# Antibody variants against an AlpA family phage regulatory protein

The target is an AlpA family phage regulatory protein from Burkholderiales.

Target sequence: MNIGMKPIYIDLPSVASVTSLSETTIQRLVRESQFPKPRQLSGNRVAWLVREVDEWSEARPISDLPPPMNTGARKKAA

Starting antibody Fv, with heavy (HC) and light (LC) chains each numbered sequentially: VH: EVQLVQSGAEVKKPGSSVKVSCKASGGTFSSLYISWVRQAPGQGLEWMGVIYIYFDDTNYAQKFQGRVTITADESTSTAYMELSSLRSEDTAVYYCARRERRRSHFDYWGQGTLVTVSS VL: NFMLTQPHSVSESPGKTVTISCTRSSGNIGDNVVQWYQQRPGSAPTTVIYENKKRPSGVPDRFSGSIDSSSNSASLTISGLKTEDEADYYCQSFDASTMLLVFGGGTKLTVL

The two are predicted to dock like this:
């Protein structure tokens, strides 16, 4: 059993989970050239390089929008 | 003190290769991304590629794909850029520039290395 | 792929204010952070603005950055111009689709 290995690639559900964006939003951002393109691994299987998602995350501008009403508000209101 | 110190100027013939070094001091080398940026005489800055030392991976601008190789040696805290199949239009000052993994901008630049390609 | 377009040169008198524009050709300027670098003749670049409007330690507050979504541009504004501000200025952004850094063509600032 291969334990402790860090993923090199993550699939669409995992990208959505780690970015707090919906899968539909991720796919739209890719189409609009606003998110890293997935890599084709085999046949129709696609995934994202973790490094590229990480670098994309560090290029996000700081928001001046108010915190979301239902979730995450505590972190932005502090 | 944070510094990036590059190797000295080089004169090369067309078709040859050049390897420029960039020694980083201060901070934690493994947490850095090191980019190489060149500037031809009288021209602007042109990004060539990056090494993501934490991830042990690279990314290259399309223009240089297949000709550039960026490497790093953690034991000496030194990054290298090798450009092959040199042409006269590769004459430029070559800079290394660093950023920390969790930052989006270059905080320090090397002094530059002039590479002259002439027959 | 997008380009960042800057004026080739700007000039202004000491004590005055100058604004250098950086216009993104496609997509939205606000999608990714914009950095500004100063390069004095014969020297390596240094950062004067990062993350659109932040100043590194040691950069005077007369340097400011802004984003204008309507013109799809970033701006570097230098107030109280000093002769030492005479330099080339480059904007830089990130293309998320290619993972490439993109520099503007640079602007030569002359302080007359």
């Amino acid at each position: 059993m291969n334990i402790g290995m860090k993923p090199i690639y993550i699939d669409l559900p995992s990208v959505a989970s780690v970015t707090s964006l919906s899968e539909t939003t991720i796919q739209r951002l890719v189409r609009e050239s606003q998110f890293p393109k997935p890599r084709q691994l085999s046949g129709n299987r696609v995934a994202w390089l973790v490094r590229e998602v990480d670098e994309w995350s560090e290029a996000r501008p700081i928001s001046d929008l108010p915190p979301p009403m239902n979730t995450g508000a505590r972190k932005k209101a502090a | 003190e944070v510094q990036l110190v590059q190797s000295g100027a080089e004169v090369k013939k067309p078709g040859s290769s050049v390897k420029v070094s960039c020694k980083a001091s201060g901070g934690t080398f493994s947490s850095l991304y090191i980019s190489w940026v060149r500037q031809a005489p009288g021209q602007g800055l042109e990004w060539m590629g990056v090494i993501y030392i934490y991830f042990d991976d690279t990314n290259y601008a399309q223009k240089f794909q297949g000709r550039v190789t960026i490497t790093a040696d953690e034991s000496t805290s030194t990054a290298y850029m090798e450009l092959s199949s040199l042409r006269s239009e590769d004459t430029a000052v070559y800079y290394c520039a660093r950023r920390e993994r969790r930052r989006s901008h270059f905080d320090y630049w090397g002094q530059g290395t002039l590479v002259t390609v002439s027959s | 792929n997008f380009m960042l377009t800057q004026p080739h040169s700007v000039s202004e008198s000491p004590g005055k204010t100058v604004t250098i524009s950086c216009t993104r050709s496609s997509g939205n300027i606000g999608d990714n952070v914009v950095q500004w670098y100063q390069q004095r003749p014969g020297s390596a670049p240094t950062t004067v603005i990062y993350e659109n409007k932040k100043r590194p330690s040691g950069v005077p507050d007369r340097f400011s950055g802004s984003i204008d979504s309507s013109s799809n541009s970033a701006s570097l504004t230098i107030s109280g111009l000093k002769t030492e501000d005479e330099a080339d200025y480059y904007c830089q952004s990130f293309d998320a689709s290619t993972m490439l850094l993109v520099f503007g063509g640079g602007t030569k600032l002359t302080v007359l």

However believable they look, all structures and binding outcomes here are computed, not measured.

## 1. LC Glu51 and Ser97

Is changing LC glutamate 51 to leucine and serine 97 to glutamate bad news for binding? No, predicted binding is about the same, so the starting design remains the current lead.

LC Leu51 rests against target Ile62, which the glutamate only grazed. LC Glu97 keeps serine's contact with target Ser33, adding a hydrogen bond there and a salt bridge to Lys37. Contacts lost elsewhere, including LC Asp31's hydrogen bond to target Gln34, may offset these gains.

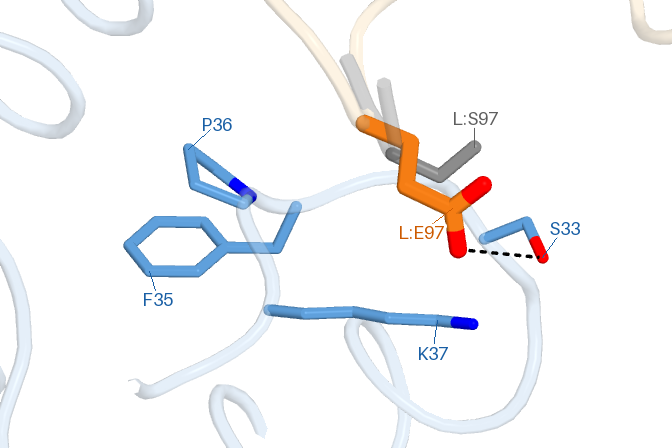
LC serine 97 (gray) to glutamate (orange), with target Ser33, Phe35, Pro36 and Lys37 (blue). Here and below, any dashes link polar atoms that lie close in one sampled model; the text goes by what most predictions agree on, which may be fewer bonds.

## 2. HC Arg101

Is HC arginine 101 to lysine predicted to make a better binder? No, a comparable one, and arginine stays. Both form a salt bridge with target Asp54, suggesting that either positive side chain serves.

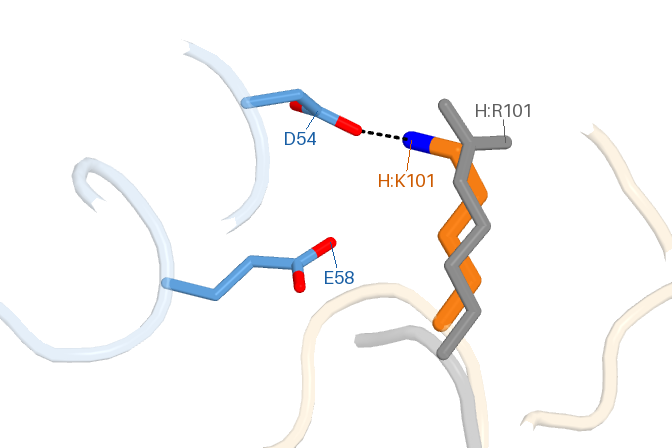
HC arginine 101 to lysine, near target Asp54 and Glu58.

## 3. HC Phe55

Does HC phenylalanine 55 to tryptophan cost us any binding? No, predicted binding rises, and this variant becomes the current lead.

In CDR-H2, phenylalanine lies against target Arg51 and Asp54. Tryptophan keeps both contacts and also reaches Lys6 and Val50, so its larger ring probably helps by covering more surface.

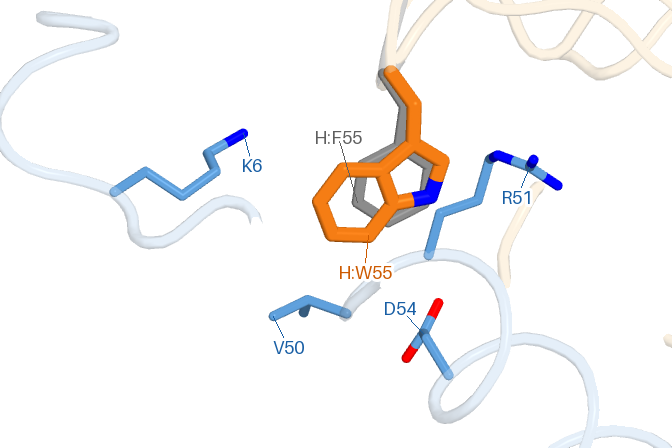
HC phenylalanine 55 to tryptophan, with target Lys6, Val50, Arg51 and Asp54.

## 4. HC Tyr52

If we change HC tyrosine 52 to histidine, does binding suffer? Yes, it is predicted to weaken, so tyrosine stays.

Both rings touch target Arg51 and Glu55. Tyrosine hydrogen-bonds to both, but histidine only to Glu55, perhaps because its reach is shorter.

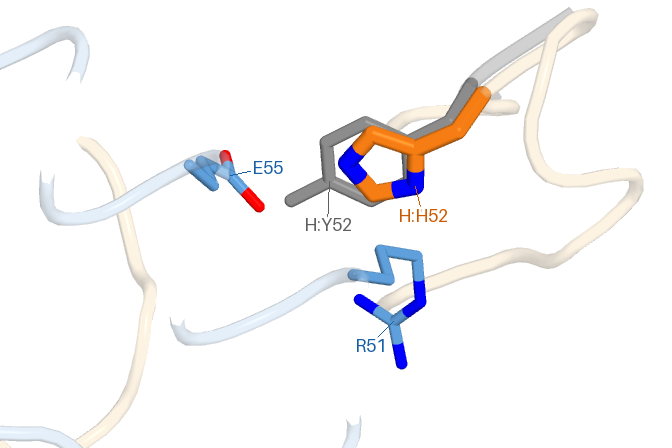
HC tyrosine 52 to histidine, beside target Arg51 and Glu55.

## 5. LC Ala96

LC alanine 96 to glycine: keep or toss? Toss, as modelled binding worsens.

This CDR-L3 alanine nestles against target Gln34 and Phe35, whereas glycine only skims the area. Removing the methyl group probably sacrifices packing and loosens the loop, where neighboring contacts also shift.

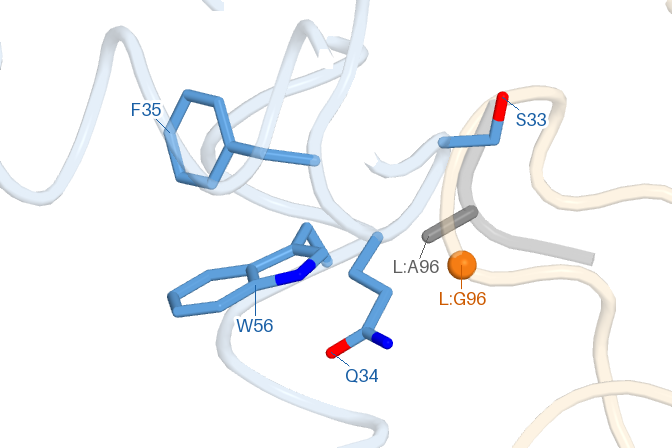
LC alanine 96 to glycine, with target Ser33, Gln34, Phe35 and Trp56.

## 6. HC Asp57

Does HC aspartate 57 to glutamate spell trouble? Yes, predicted binding suffers, and aspartate stays. Both acids lie against target Arg51 and form a salt bridge with it, so the contacts do not explain the difference.

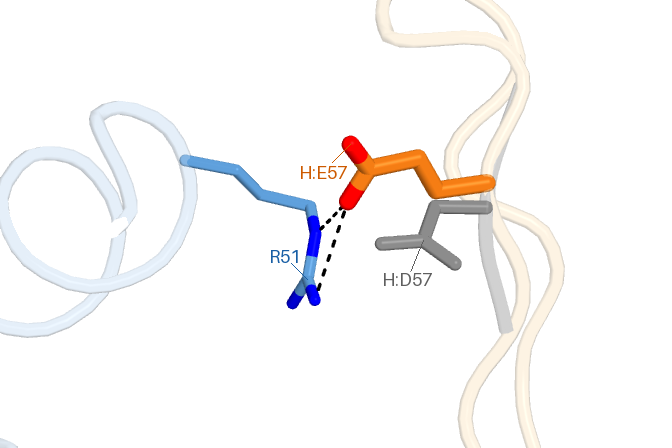
HC aspartate 57 to glutamate, beside target Arg51.

## 7. HC Tyr54 and LC Phe94

Do HC tyrosine 54 to leucine and LC phenylalanine 94 to tryptophan make a better binder? No, it is predicted to be far worse, and both are dropped.

In the current lead, HC Tyr54 touches target Lys6, and LC Phe94 lies on the target helix at Glu55 and Ala59. The variant cannot be placed reliably, so its contacts are unknown, and neither substitution can be blamed alone.

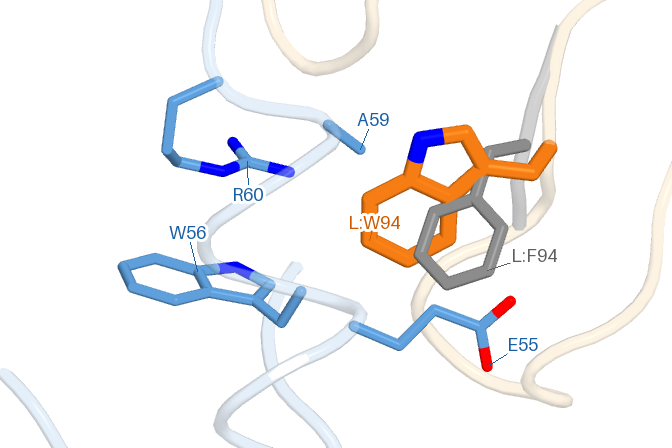
LC phenylalanine 94 to tryptophan, overlaid on the earlier design's pose, with target Glu55, Trp56, Ala59 and Arg60.

## 8. LC Val33

Is there a price for changing LC valine 33 to tyrosine? Yes, a large loss of predicted binding, so valine stays.

Valine sits against target Ala59 and Pro61, and its backbone hydrogen-bonds to that of Ala59. Tyrosine keeps Pro61 and bonds to the Ile62 backbone but loses Ala59, while LC Asn32 loses its bond to target Arg60. The bulky ring may push CDR-L1 out of position.

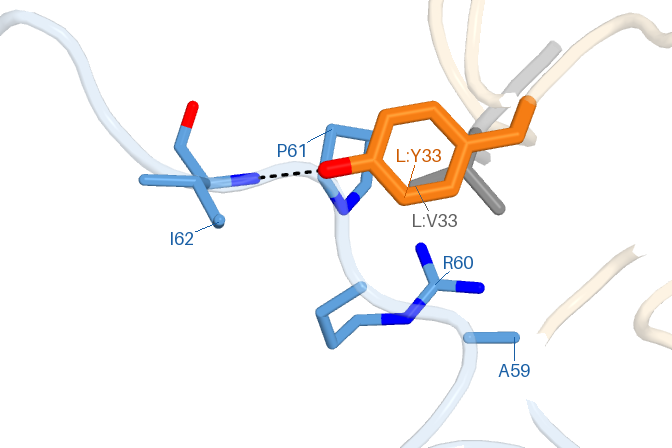
LC valine 33 to tyrosine, with target Ala59 through Ile62.

## 9. LC Asn32

Would binding suffer on changing LC asparagine 32 to lysine? Yes, it is predicted to fall sharply, and asparagine stays.

Asparagine hydrogen-bonds to target Arg60. Lysine's positive charge might repel that arginine, though the variant gives no dependable pose to check this against.

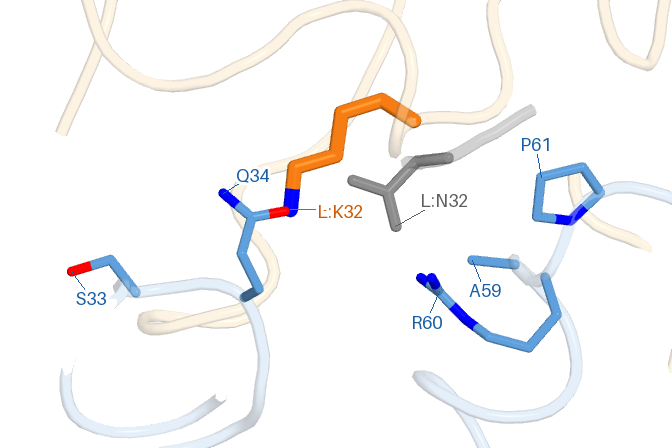
LC asparagine 32 to lysine, with target Ser33, Gln34 and Ala59 through Pro61.

## 10. LC Asp31 and Asn32

LC aspartate 31 to asparagine plus asparagine 32 to leucine: keep or toss? Toss, since computed binding is far worse.

Both original residues hydrogen-bond with target Arg60, and LC Asp31 also bonds to target Gln34. No trustworthy pose emerges for the variant. Leucine's side chain cannot hydrogen-bond, which may matter, but so may the lost negative charge.

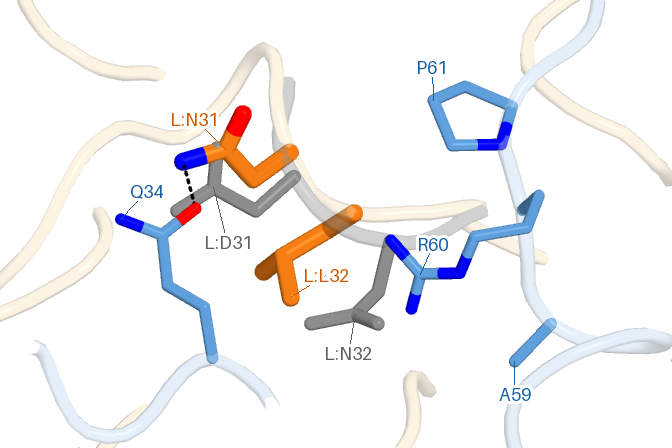
LC aspartate 31 to asparagine and asparagine 32 to leucine, with target Gln34 and Ala59 through Pro61.

## 11. HC Tyr52

Is HC tyrosine 52 to arginine bad news? Yes, predicted binding drops steeply, so tyrosine stays.

Tyrosine's packing and hydrogen bonds with target Arg51 and Glu55 give way to a positive charge close to Arg51. Repulsion probably compounds the loss of the ring.

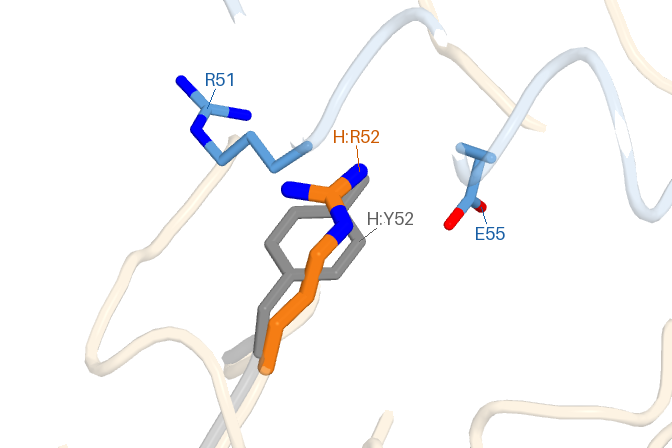
HC tyrosine 52 to arginine, beside target Arg51 and Glu55.

## 12. LC Leu101

Is the LC leucine 101 to tryptophan variant predicted to bind better? Yes, and it becomes the current lead.

Leucine makes no lasting target contact from this CDR-L3 position. Tryptophan reaches the target helix, touching Ala59 and hydrogen-bonding to Glu55, and plausibly fills unused space. LC Phe94 also gains contact with target Trp56, and HC Arg102 a backbone hydrogen bond with target Glu58.

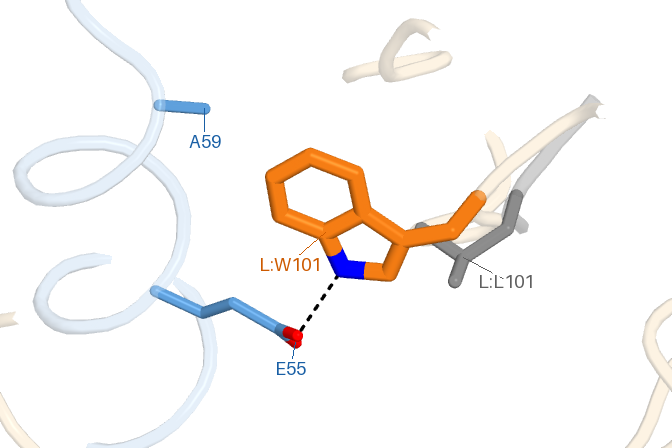
LC leucine 101 to tryptophan, with target Glu55 and Ala59.

## 13. HC Tyr52

With LC Trp101 in place, does HC tyrosine 52 to histidine cost anything? Yes, predicted binding declines, and tyrosine stays.

Histidine keeps the target Arg51 contact and the Glu55 hydrogen bond but no longer lies against Glu55. Its weaker showing in both backgrounds suggests that the larger ring fits better.

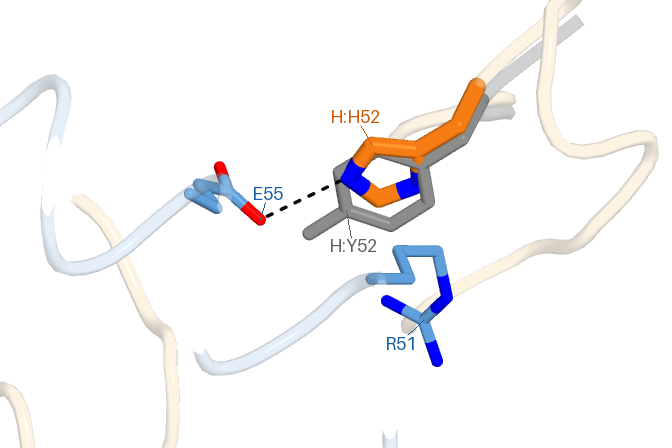
HC tyrosine 52 to histidine, with target Arg51 and Glu55.

## 14. HC Tyr33 and LC Met99

If we change HC tyrosine 33 to lysine and LC methionine 99 to threonine, does binding suffer? No, it is predicted to improve, and both enter the current lead.

HC Tyr33, in CDR-H1, only brushes target Asp54 and Glu58, while lysine forms salt bridges with Glu55 and Glu58. LC Thr99 retains methionine's contacts with target Pro36, Glu52 and Glu55. The charge pairing may outweigh losses such as HC Tyr52's hydrogen bond to target Glu55, although neither substitution is tested alone.

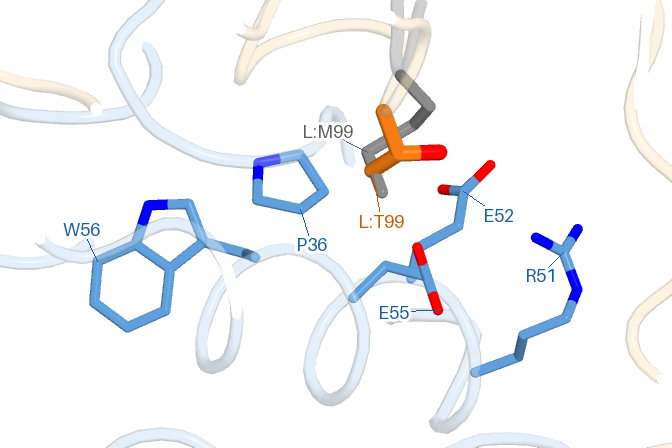
LC methionine 99 to threonine, with target Pro36, Arg51, Glu52, Glu55 and Trp56.

## 15. HC Lys33 and LC Val33

HC lysine 33 to tyrosine with LC valine 33 to asparagine: keep or toss? Toss, because expected binding worsens.

HC Tyr33 touches target Glu55 but forfeits both of lysine's salt bridges. LC Asn33 keeps valine's contacts with target Ala59 and bonds to the Glu58 backbone, yet loses Pro61. Either substitution, or both, could be responsible.

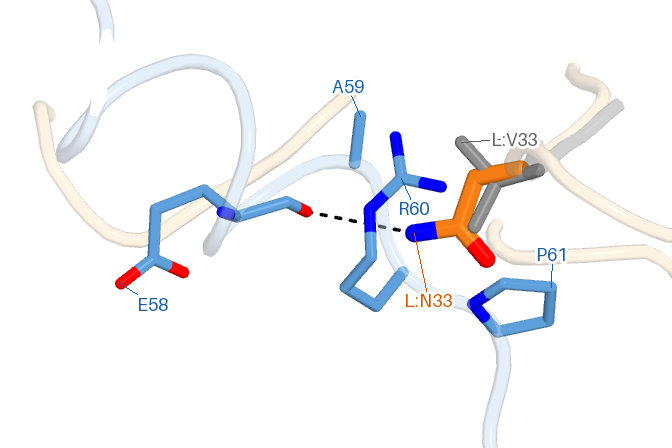
LC valine 33 to asparagine, with target Glu58 through Pro61.

## 16. HC Asp57 and Arg102

Are HC aspartate 57 to lysine and arginine 102 to methionine bad news? Yes, predicted binding is far weaker, and neither is kept.

HC Lys57 still touches target Arg51, but a like charge replaces the salt bridge. HC Met102 keeps the backbone hydrogen bond with target Glu58 while losing arginine's salt bridges to Asp54 and Glu58. Both losses plausibly contribute.

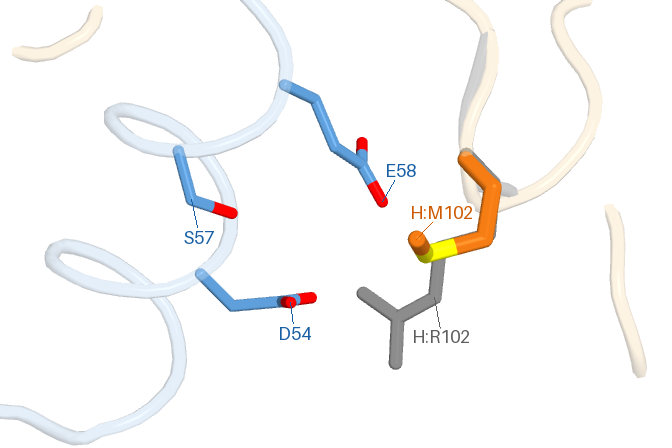
HC arginine 102 to methionine, with target Asp54, Ser57 and Glu58.

## What this target wants

Variant 14 is the best overall and is predicted to bind far better than the start. It carries HC Lys33 and Trp55 with LC Thr99 and Trp101.

Its sequence: VH: EVQLVQSGAEVKKPGSSVKVSCKASGGTFSSLKISWVRQAPGQGLEWMGVIYIYWDDTNYAQKFQGRVTITADESTSTAYMELSSLRSEDTAVYYCARRERRRSHFDYWGQGTLVTVSS VL: NFMLTQPHSVSESPGKTVTISCTRSSGNIGDNVVQWYQQRPGSAPTTVIYENKKRPSGVPDRFSGSIDSSSNSASLTISGLKTEDEADYYCQSFDASTTLWVFGGGTKLTVL

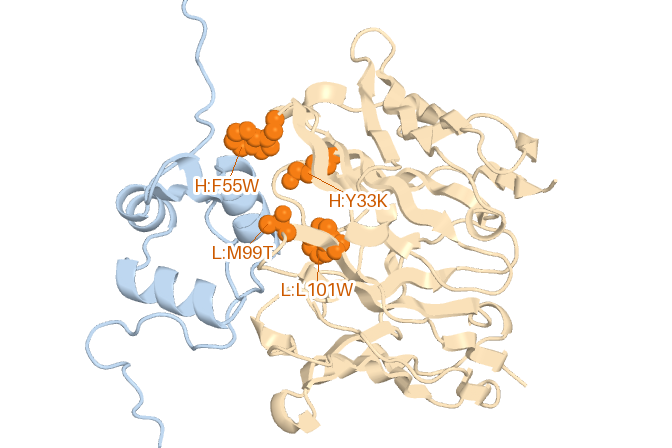
The final complex, with the target pale blue, the binder pale orange and side chains that differ from the start as orange spheres.

The predictions favor matching the charges along the target helix. Positive side chains at HC 33, 99, 101 and 102 meet target Asp54, Glu55 and Glu58, while aspartate at HC 57 pairs with target Arg51. They also favor aromatic rings against that helix: HC Tyr52 and Trp55, and LC Trp101 alongside Phe94.

Near the target's loops, the preferred residues are compact: LC Asn32 to hydrogen-bond with target Arg60, LC Val33 against target Ala59 and Pro61, and LC Ala96 against target Gln34.

The predictions argue against positive charge near target Arg51 or Arg60, a bulky ring at LC 33 and glycine at LC 96. Even modest changes, such as histidine at HC 52 or glutamate at HC 57, are expected to weaken binding.